# Side-chain replacements in a minibinder against a DUF427 protein

The target was a bacterial DUF427 domain-containing protein. Its site was a largely hydrophobic surface formed mainly by strands and loops.

Target sequence: MSNIRIRHKSSGLLLAEGPRGWGITPFEGNFYIARKHLMTDRFRANYLPGLCIYKFLYVWMDLHLDQGDRIRSLAWMYWLPNPLLPFIWFRVALPGTHPEIVIEEY

Starting 87-residue minibinder: NDDENGIGGKRMRFSKRIMKRALKRASKATREELARLPKYIKKARKKLYAGENMSDKEIKKLVRKMIRWVLLMFKLMLEQVYYEYFQ

Predicted structure:
């Protein structure tokens, strides 16, 4: 069982860290992160809605950096998710190929 | 691999199959109702990107439409599962 560590590149902030699998689930090129493995206080909904017809309805989330800086819509969360996909339910998702996201597996 | 051949990938493929078949069996009126939400979400996003605020009434209306969409879609999926596996 490997572990996944996710950082914001330019700030160096740790965003998430936990076991690969149920804890931090790679899916469709992105990472769905259980709340206990996420730096939760850094992520706040910006309330922009989104729809994926297969995963259902989500909102975008901003990453809050130090000194009041923020990165708009870096993450998302399915607030009305497809019930058949429990690993996305109310989890913050981070993009796997975003230039400001560094993924380390160990 | 966990993404394509793992539990998540298998669940997504099953869900997509059920949804596509459910939509094929759905009435024209039902399909039209489901098609309205994407357009309404686009309008809401455009307004919010322009810096406009949504009133409490507008927010409640959007949330009700979103909930209706999910409940209707899930109802169709459950009916399709019952049709295929439980009669």
């Amino acid at each position: 069982m490997s572990n996944i560590r996710i950082r914001h590149k330019s700030s160096g902030l740790l965003l998430a860290e936990g076991p690969r699998g149920w804890g931090i689930t790679p899916f469709e090129g992105n990472f769905y992160i259980a709340r206990k493995h996420l730096m939760t206080d850094r992520f706040r909904a910006n309330y922009l809605p989104g729809l994926c017809i297969y995963k259902f309805l989500y909102v975008w989330m901003d990453l809050h950096l130090d000194q009041g800086d923020r990165i708009r819509s870096l993450a998302w969360m399915y607030w009305l998710p497809n019930p058949l996909l429990p690993f996305i339910w109310f989890r913050v998702a981070l993009p796997g190929t975003h230039p400001e996201i560094v993924i380390e597996e160990y | 691999n966990d993404d394509e051949n793992g539990i998540g990938g298998k669940r997504m493929r099953f869900s997509k199959r059920i949804m596509k078949r459910a939509l094929k069996r759905a009435s024209k009126a039902t399909r039209e109702e489901l098609a309205r939400l994407p357009k309404y979400i686009k309008k809401a996003r455009k307004k919010l990107y322009a810096g406009e605020n949504m009133s409490d009434k507008e927010i409640k209306k959007l949330v009700r439409k979103m909930i209706r969409w999910v409940l209707l879609m899930f109802k169709l999926m459950l009916e399709q599962v019952y049709y295929e596996y439980f009669q």

All structures were computed, and each effect came from comparing predicted interfaces, with nothing measured. Each mutant was built on the baseline, the best design at that point, and judged against it.

## Helix contacts with the target's strands and loops

The first mutant combined M66I and F74V in binder helix 3, where M66 had rested on target L57 and L80, and F74 on target P83. Introduced into the baseline, the pair produced no clear change in predicted binding and was not kept. I66 retained only target L57, while V74 met target F56, which may have offset the lost packing.

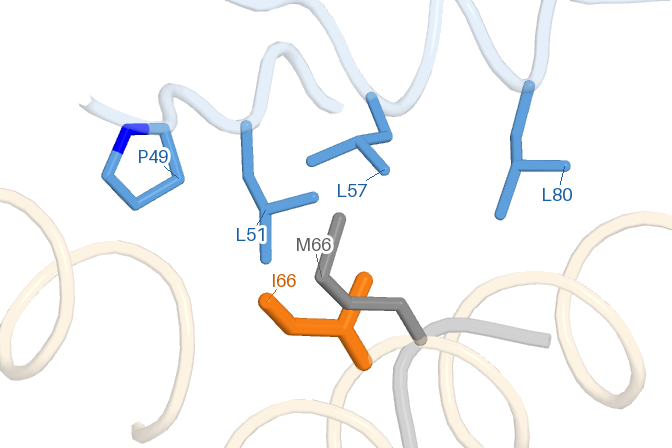
M66I near target L57 and L80, with the old side chain gray, the new one orange and target residues blue. In every panel, a dashed line is a polar contact in that particular model; the description keeps to bonds found in a majority of the models.

K20E replaced a helix 1 lysine lying against target Y54, and R45S a helix 2 arginine that touched target P49 and hydrogen-bonded to its backbone. The mutant's affinity was estimated to be far lower than the baseline's. The binder adopted a different pose, with E20 on target L48 and S45 bonded to the backbone of target W79. One or both original side chains probably helped set the orientation.

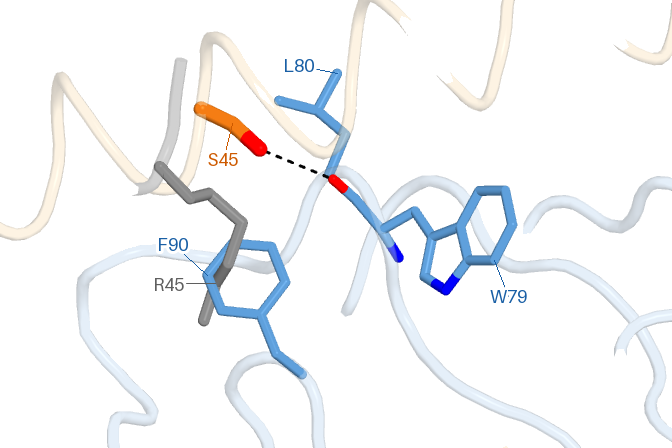
R45S near target W79, L80 and F90, with the old binder laid onto the new pose.

K16E and K20Y changed both helix 1 lysines that leaned on target Y54. Built from the baseline, this mutant was predicted to be much the weaker binder. It could not be placed reliably, so no contacts explained the loss. Lysine can lay its long carbon chain along a ring, and glutamate or tyrosine may have reproduced that poorly.

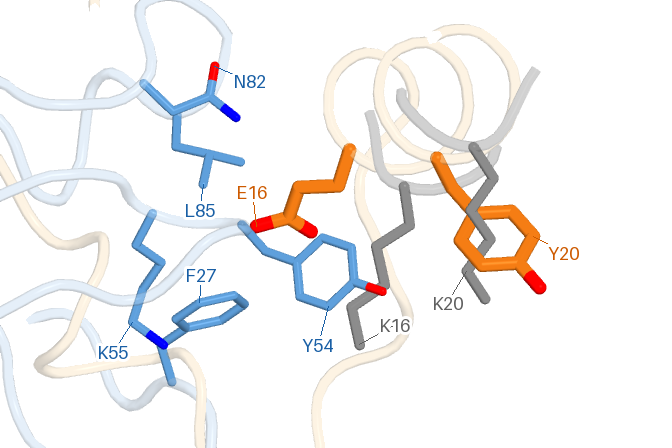
K16E and K20Y laid onto the earlier design's pose, near target F27, Y54 and K55.

In helix 2, P38V replaced a proline touching target L51, and R45Y the arginine bonded to target P49. The pair seemed to hurt modelled binding severely, and no dependable pose emerged. Tyrosine may have been too rigid to mimic arginine's backbone bond, but the cause remained unresolved.

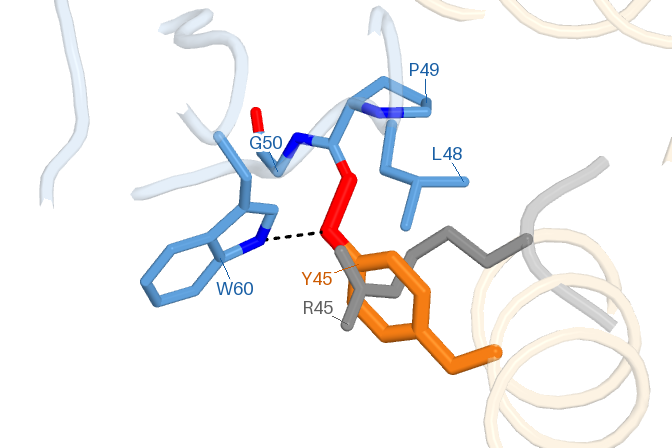
R45Y beside target L48, P49, G50 and W60.

M66Y and V70F put aromatic rings into helix 3, where both old residues had contacted target L57 and L80, and V70 also target F56. In the prediction, they strongly disfavored complex formation. Y66 kept its partners and bonded to the backbone of target L80, but F70 held only target F56, and helix 1 lost contacts with target N82, L84 and P86. The added bulk may have levered that helix away.

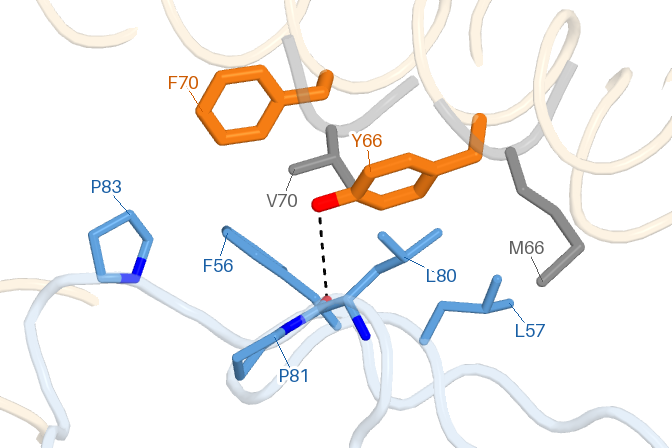
M66Y and V70F against target F56, L57 and L80.

G9W enlarged a helix 1 glycine that grazed target F27, while V70M lengthened the valine among target F56, L57 and L80. Together they produced a large loss in predicted binding. W9 reached target F27 and E28, and M70 gave up target L57. Crowding at either position was plausible, though the contacts did not account for so large a drop.

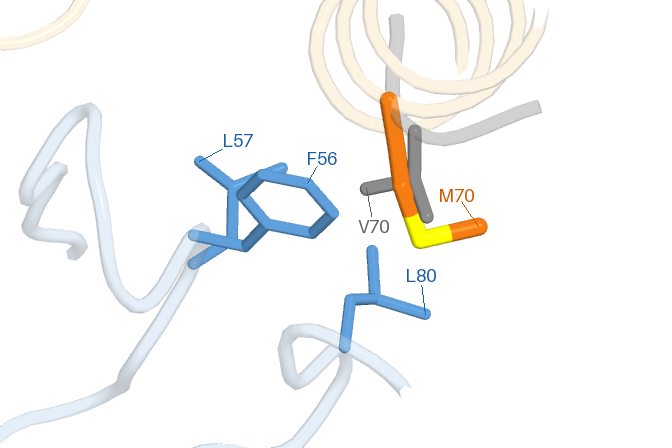
V70M among target F56, L57 and L80.

F14H altered a helix 1 ring resting on target L84, and W69M a helix 3 ring spanning target L51, I53 and F56. Estimated affinity fell far below that of the baseline. The pose shifted, H14 had no stable partner, and M69 kept only target L51. These nonpolar patches probably needed broader hydrophobic cover than the new pair supplied.

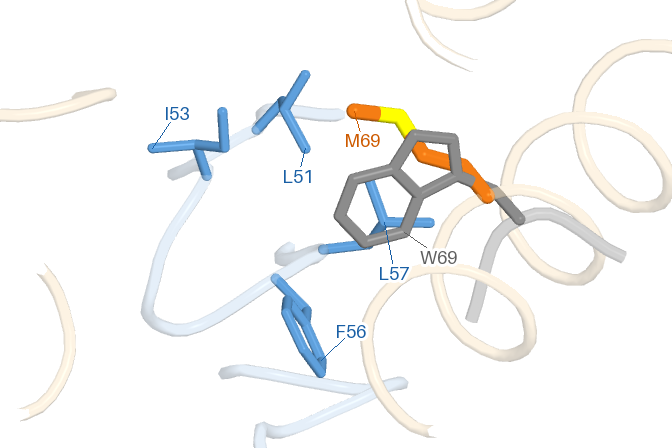
W69M beside target L51, I53 and F56.

D2Q neutralized a binder loop aspartate salt-bridged to target R20. It came with M12H in helix 1, where methionine had nestled among target F27, Y54, K55 and L85. The mutant was modelled as a far weaker binder than the baseline. Q2 made no lasting contact, and H12 hydrogen-bonded to target E28 but left target Y54 and K55. The new bond apparently could not repay the lost charge pair and packing.

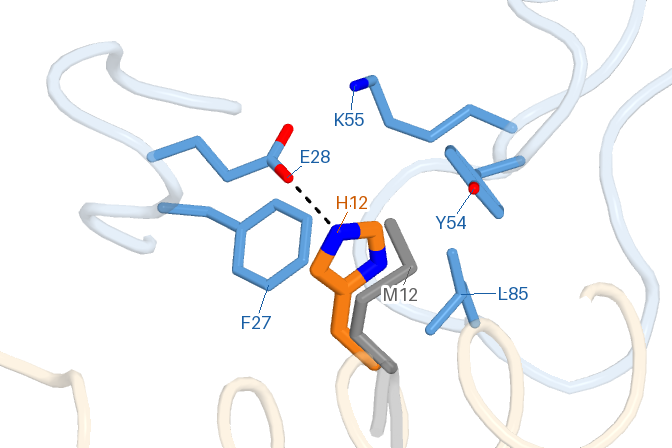
M12H among target F27, E28, Y54, K55 and L85.

## The target's L80–F87 stretch and its neighbors

R11L replaced a helix 1 arginine on target P86, and F74W enlarged the helix 3 ring on target P83. The pair seemed to help predicted binding, and both were carried into the new baseline. L11 covered target P86 and F87, a nonpolar patch plausibly better suited to leucine. W74 spread over target F56, L80 and P83 and hydrogen-bonded to the backbone of target P81. Neither replacement could be credited alone.

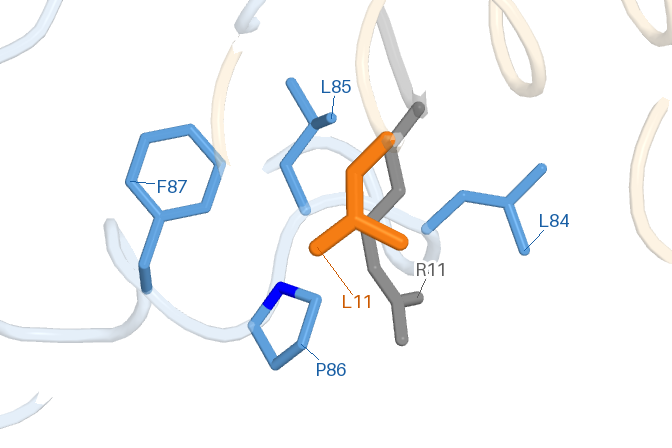
R11L beside target P86 and F87.

V70I enlarged the valine on target F56, while W74F restored phenylalanine where tryptophan had engaged target F56, L80, P81 and P83. This combination was expected to disfavor complex formation heavily. I70 added target L80, whereas F74 lost that contact and the backbone bond. Either could have been responsible, although the earlier losses with larger residues at binder position 70 suggested limited room there.

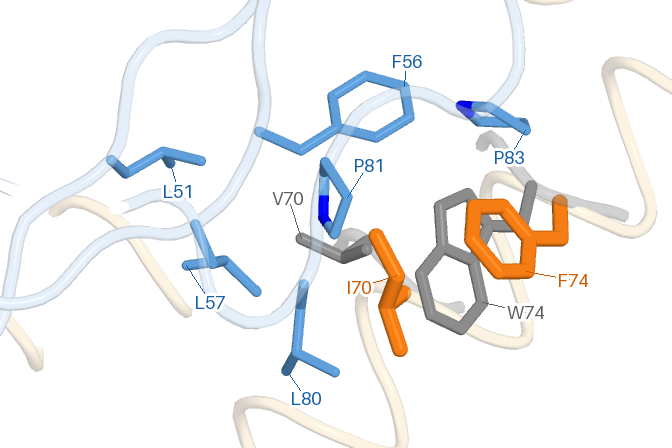
W74F and V70I near target F56, L80, P81 and P83.

G8Y replaced a helix 1 glycine that brushed target F27 and F87, and L48Y a helix 2 leucine facing the target's own L48. Affinity was estimated to be close to that of the baseline, which stayed unchanged. In a shifted pose, Y8 touched target W22, T25, F27 and F87, and Y48 touched target N46, L48 and R72. Each also formed a hydrogen bond, but packing lost elsewhere may have cancelled the gains.

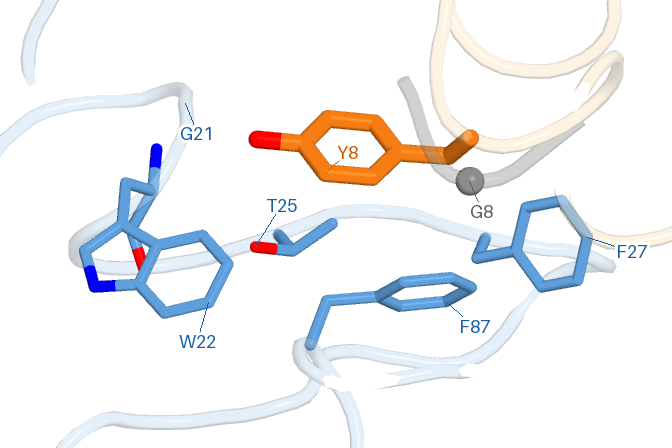
G8Y among target W22, T25, F27 and F87.

M19F changed a helix 1 methionine on target Y54, and P38Y the helix 2 proline now on target I53. The mutant was predicted to bind neither more strongly nor more weakly, and was set aside. F19 stayed on target Y54 and Y38 met target L51, suggesting that both positions had room for a ring.

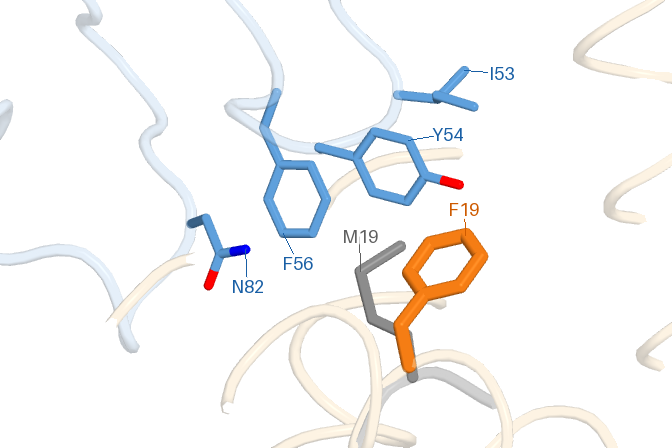
M19F near target I53, Y54 and F56.

G9L added a side chain at the fringe of target F27, while W74V shrank the tryptophan covering target F56, L80 and P83. These replacements seemed to hurt computed binding. L9 still only skimmed target F27, and V74 kept just target P83, without the backbone bond. Valine may have been too short here, although it had been tolerated in place of phenylalanine alongside M66I.

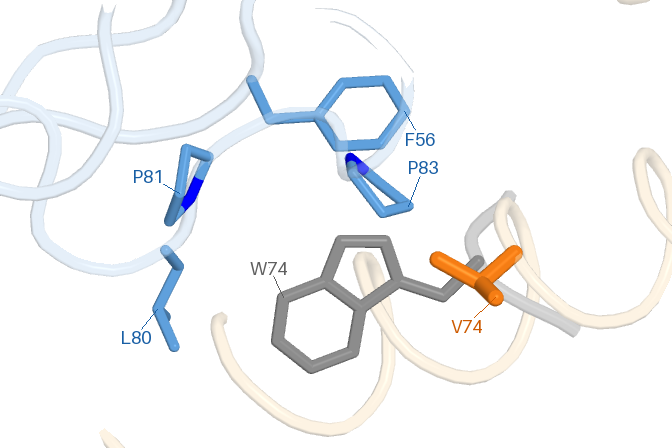
W74V near target F56, L80, P81 and P83.

G9M changed the same glycine near target F27, and L11I the leucine on target P86 and F87. By the prediction, the pair likely disfavored complex formation. M9 settled against target F27, but I11 made only glancing contact with target L84, L85 and F87. Isoleucine branches closer to the backbone than leucine, which may have spoiled the fit.

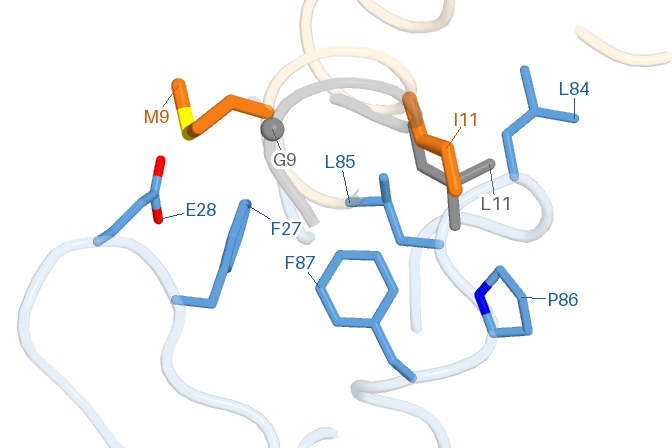
L11I and G9M near target F27, P86 and F87.

G9V and L11F again replaced the glycine beside target F27 and the leucine on target P86 and F87. Introduced into the baseline, they produced no net change in predicted binding and were not retained. V9 touched target F27, and F11 preserved both of leucine's contacts, suggesting that covering this patch mattered more than the particular side chain.

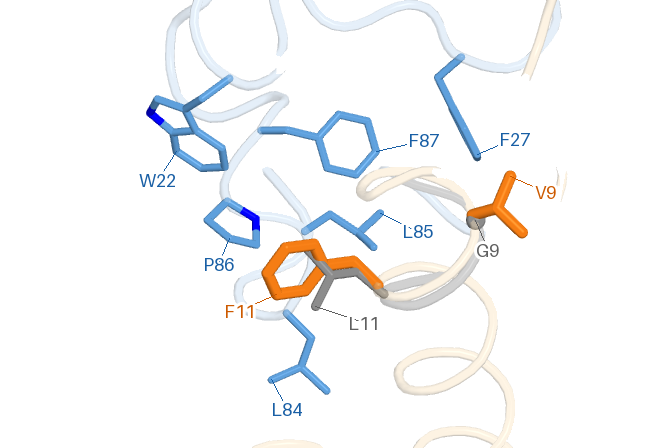
L11F and G9V near target F27, P86 and F87.

## Helices 2 and 3 across the site

R45Q replaced the helix 2 arginine, which had no stable target partner in this baseline. W74I replaced the tryptophan that lay on target F56, L80 and P83 and bonded to target P81. The mutant's affinity was estimated to be higher than the baseline's, and both replacements were kept. Q45 hydrogen-bonded to the backbone of target L51, while I74 bridged target F56 and P83. Tryptophan's bond was thus dispensable in this combination. Glutamine's bond may have compensated, or isoleucine may have fitted better, but the effects were not separated.

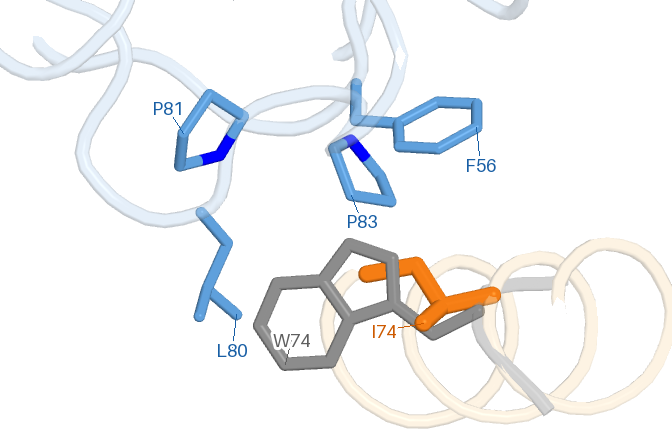
W74I near target F56, L80, P81 and P83.

## The whole interface

The best design carried R11L, R45Q and F74I, the last reached by way of tryptophan. It was predicted to bind far better than the start, with a confidently modelled interface.

Final sequence: NDDENGIGGKLMRFSKRIMKRALKRASKATREELARLPKYIKKAQKKLYAGENMSDKEIKKLVRKMIRWVLLMIKLMLEQVYYEYFQ

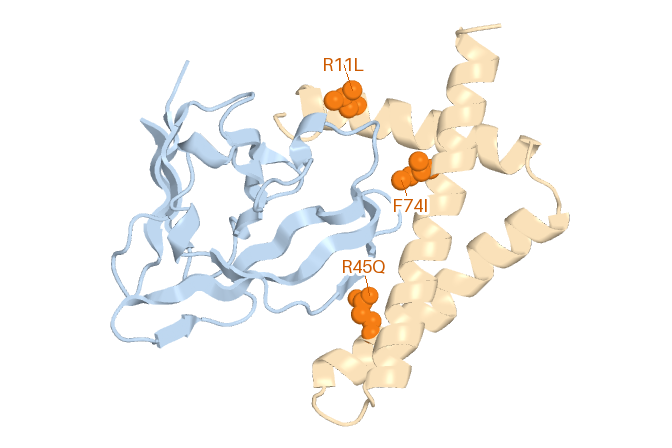
The final complex, with the target pale blue, the binder pale orange and side chains that differ from the start as orange spheres.

The predictions favored a hydrophobic face on binder helix 3, with W69, V70, M73, I74 and M77 gathered around target F56 and M66 covering target P49 to L51. A broad ring at position 69 and a small valine at 70 suited this face, while isoleucine and tryptophan at 74 each featured in a gain. On helix 1, they favored leucine or phenylalanine at 11 against target P86 and F87, with M12 and F14 left nonpolar. The favored polar contacts included binder D2 to target R20, binder S15 to target N82 and binder Q45 to the target backbone.

The predictions argued against enlarging binder V70, shrinking W69, replacing K20, putting isoleucine at 11 or placing histidine at 12 or 14. Extra rings at binder positions 8, 19, 38 and 48 brought no expected benefit. Because every mutant carried two replacements, each single-position preference remained an inference.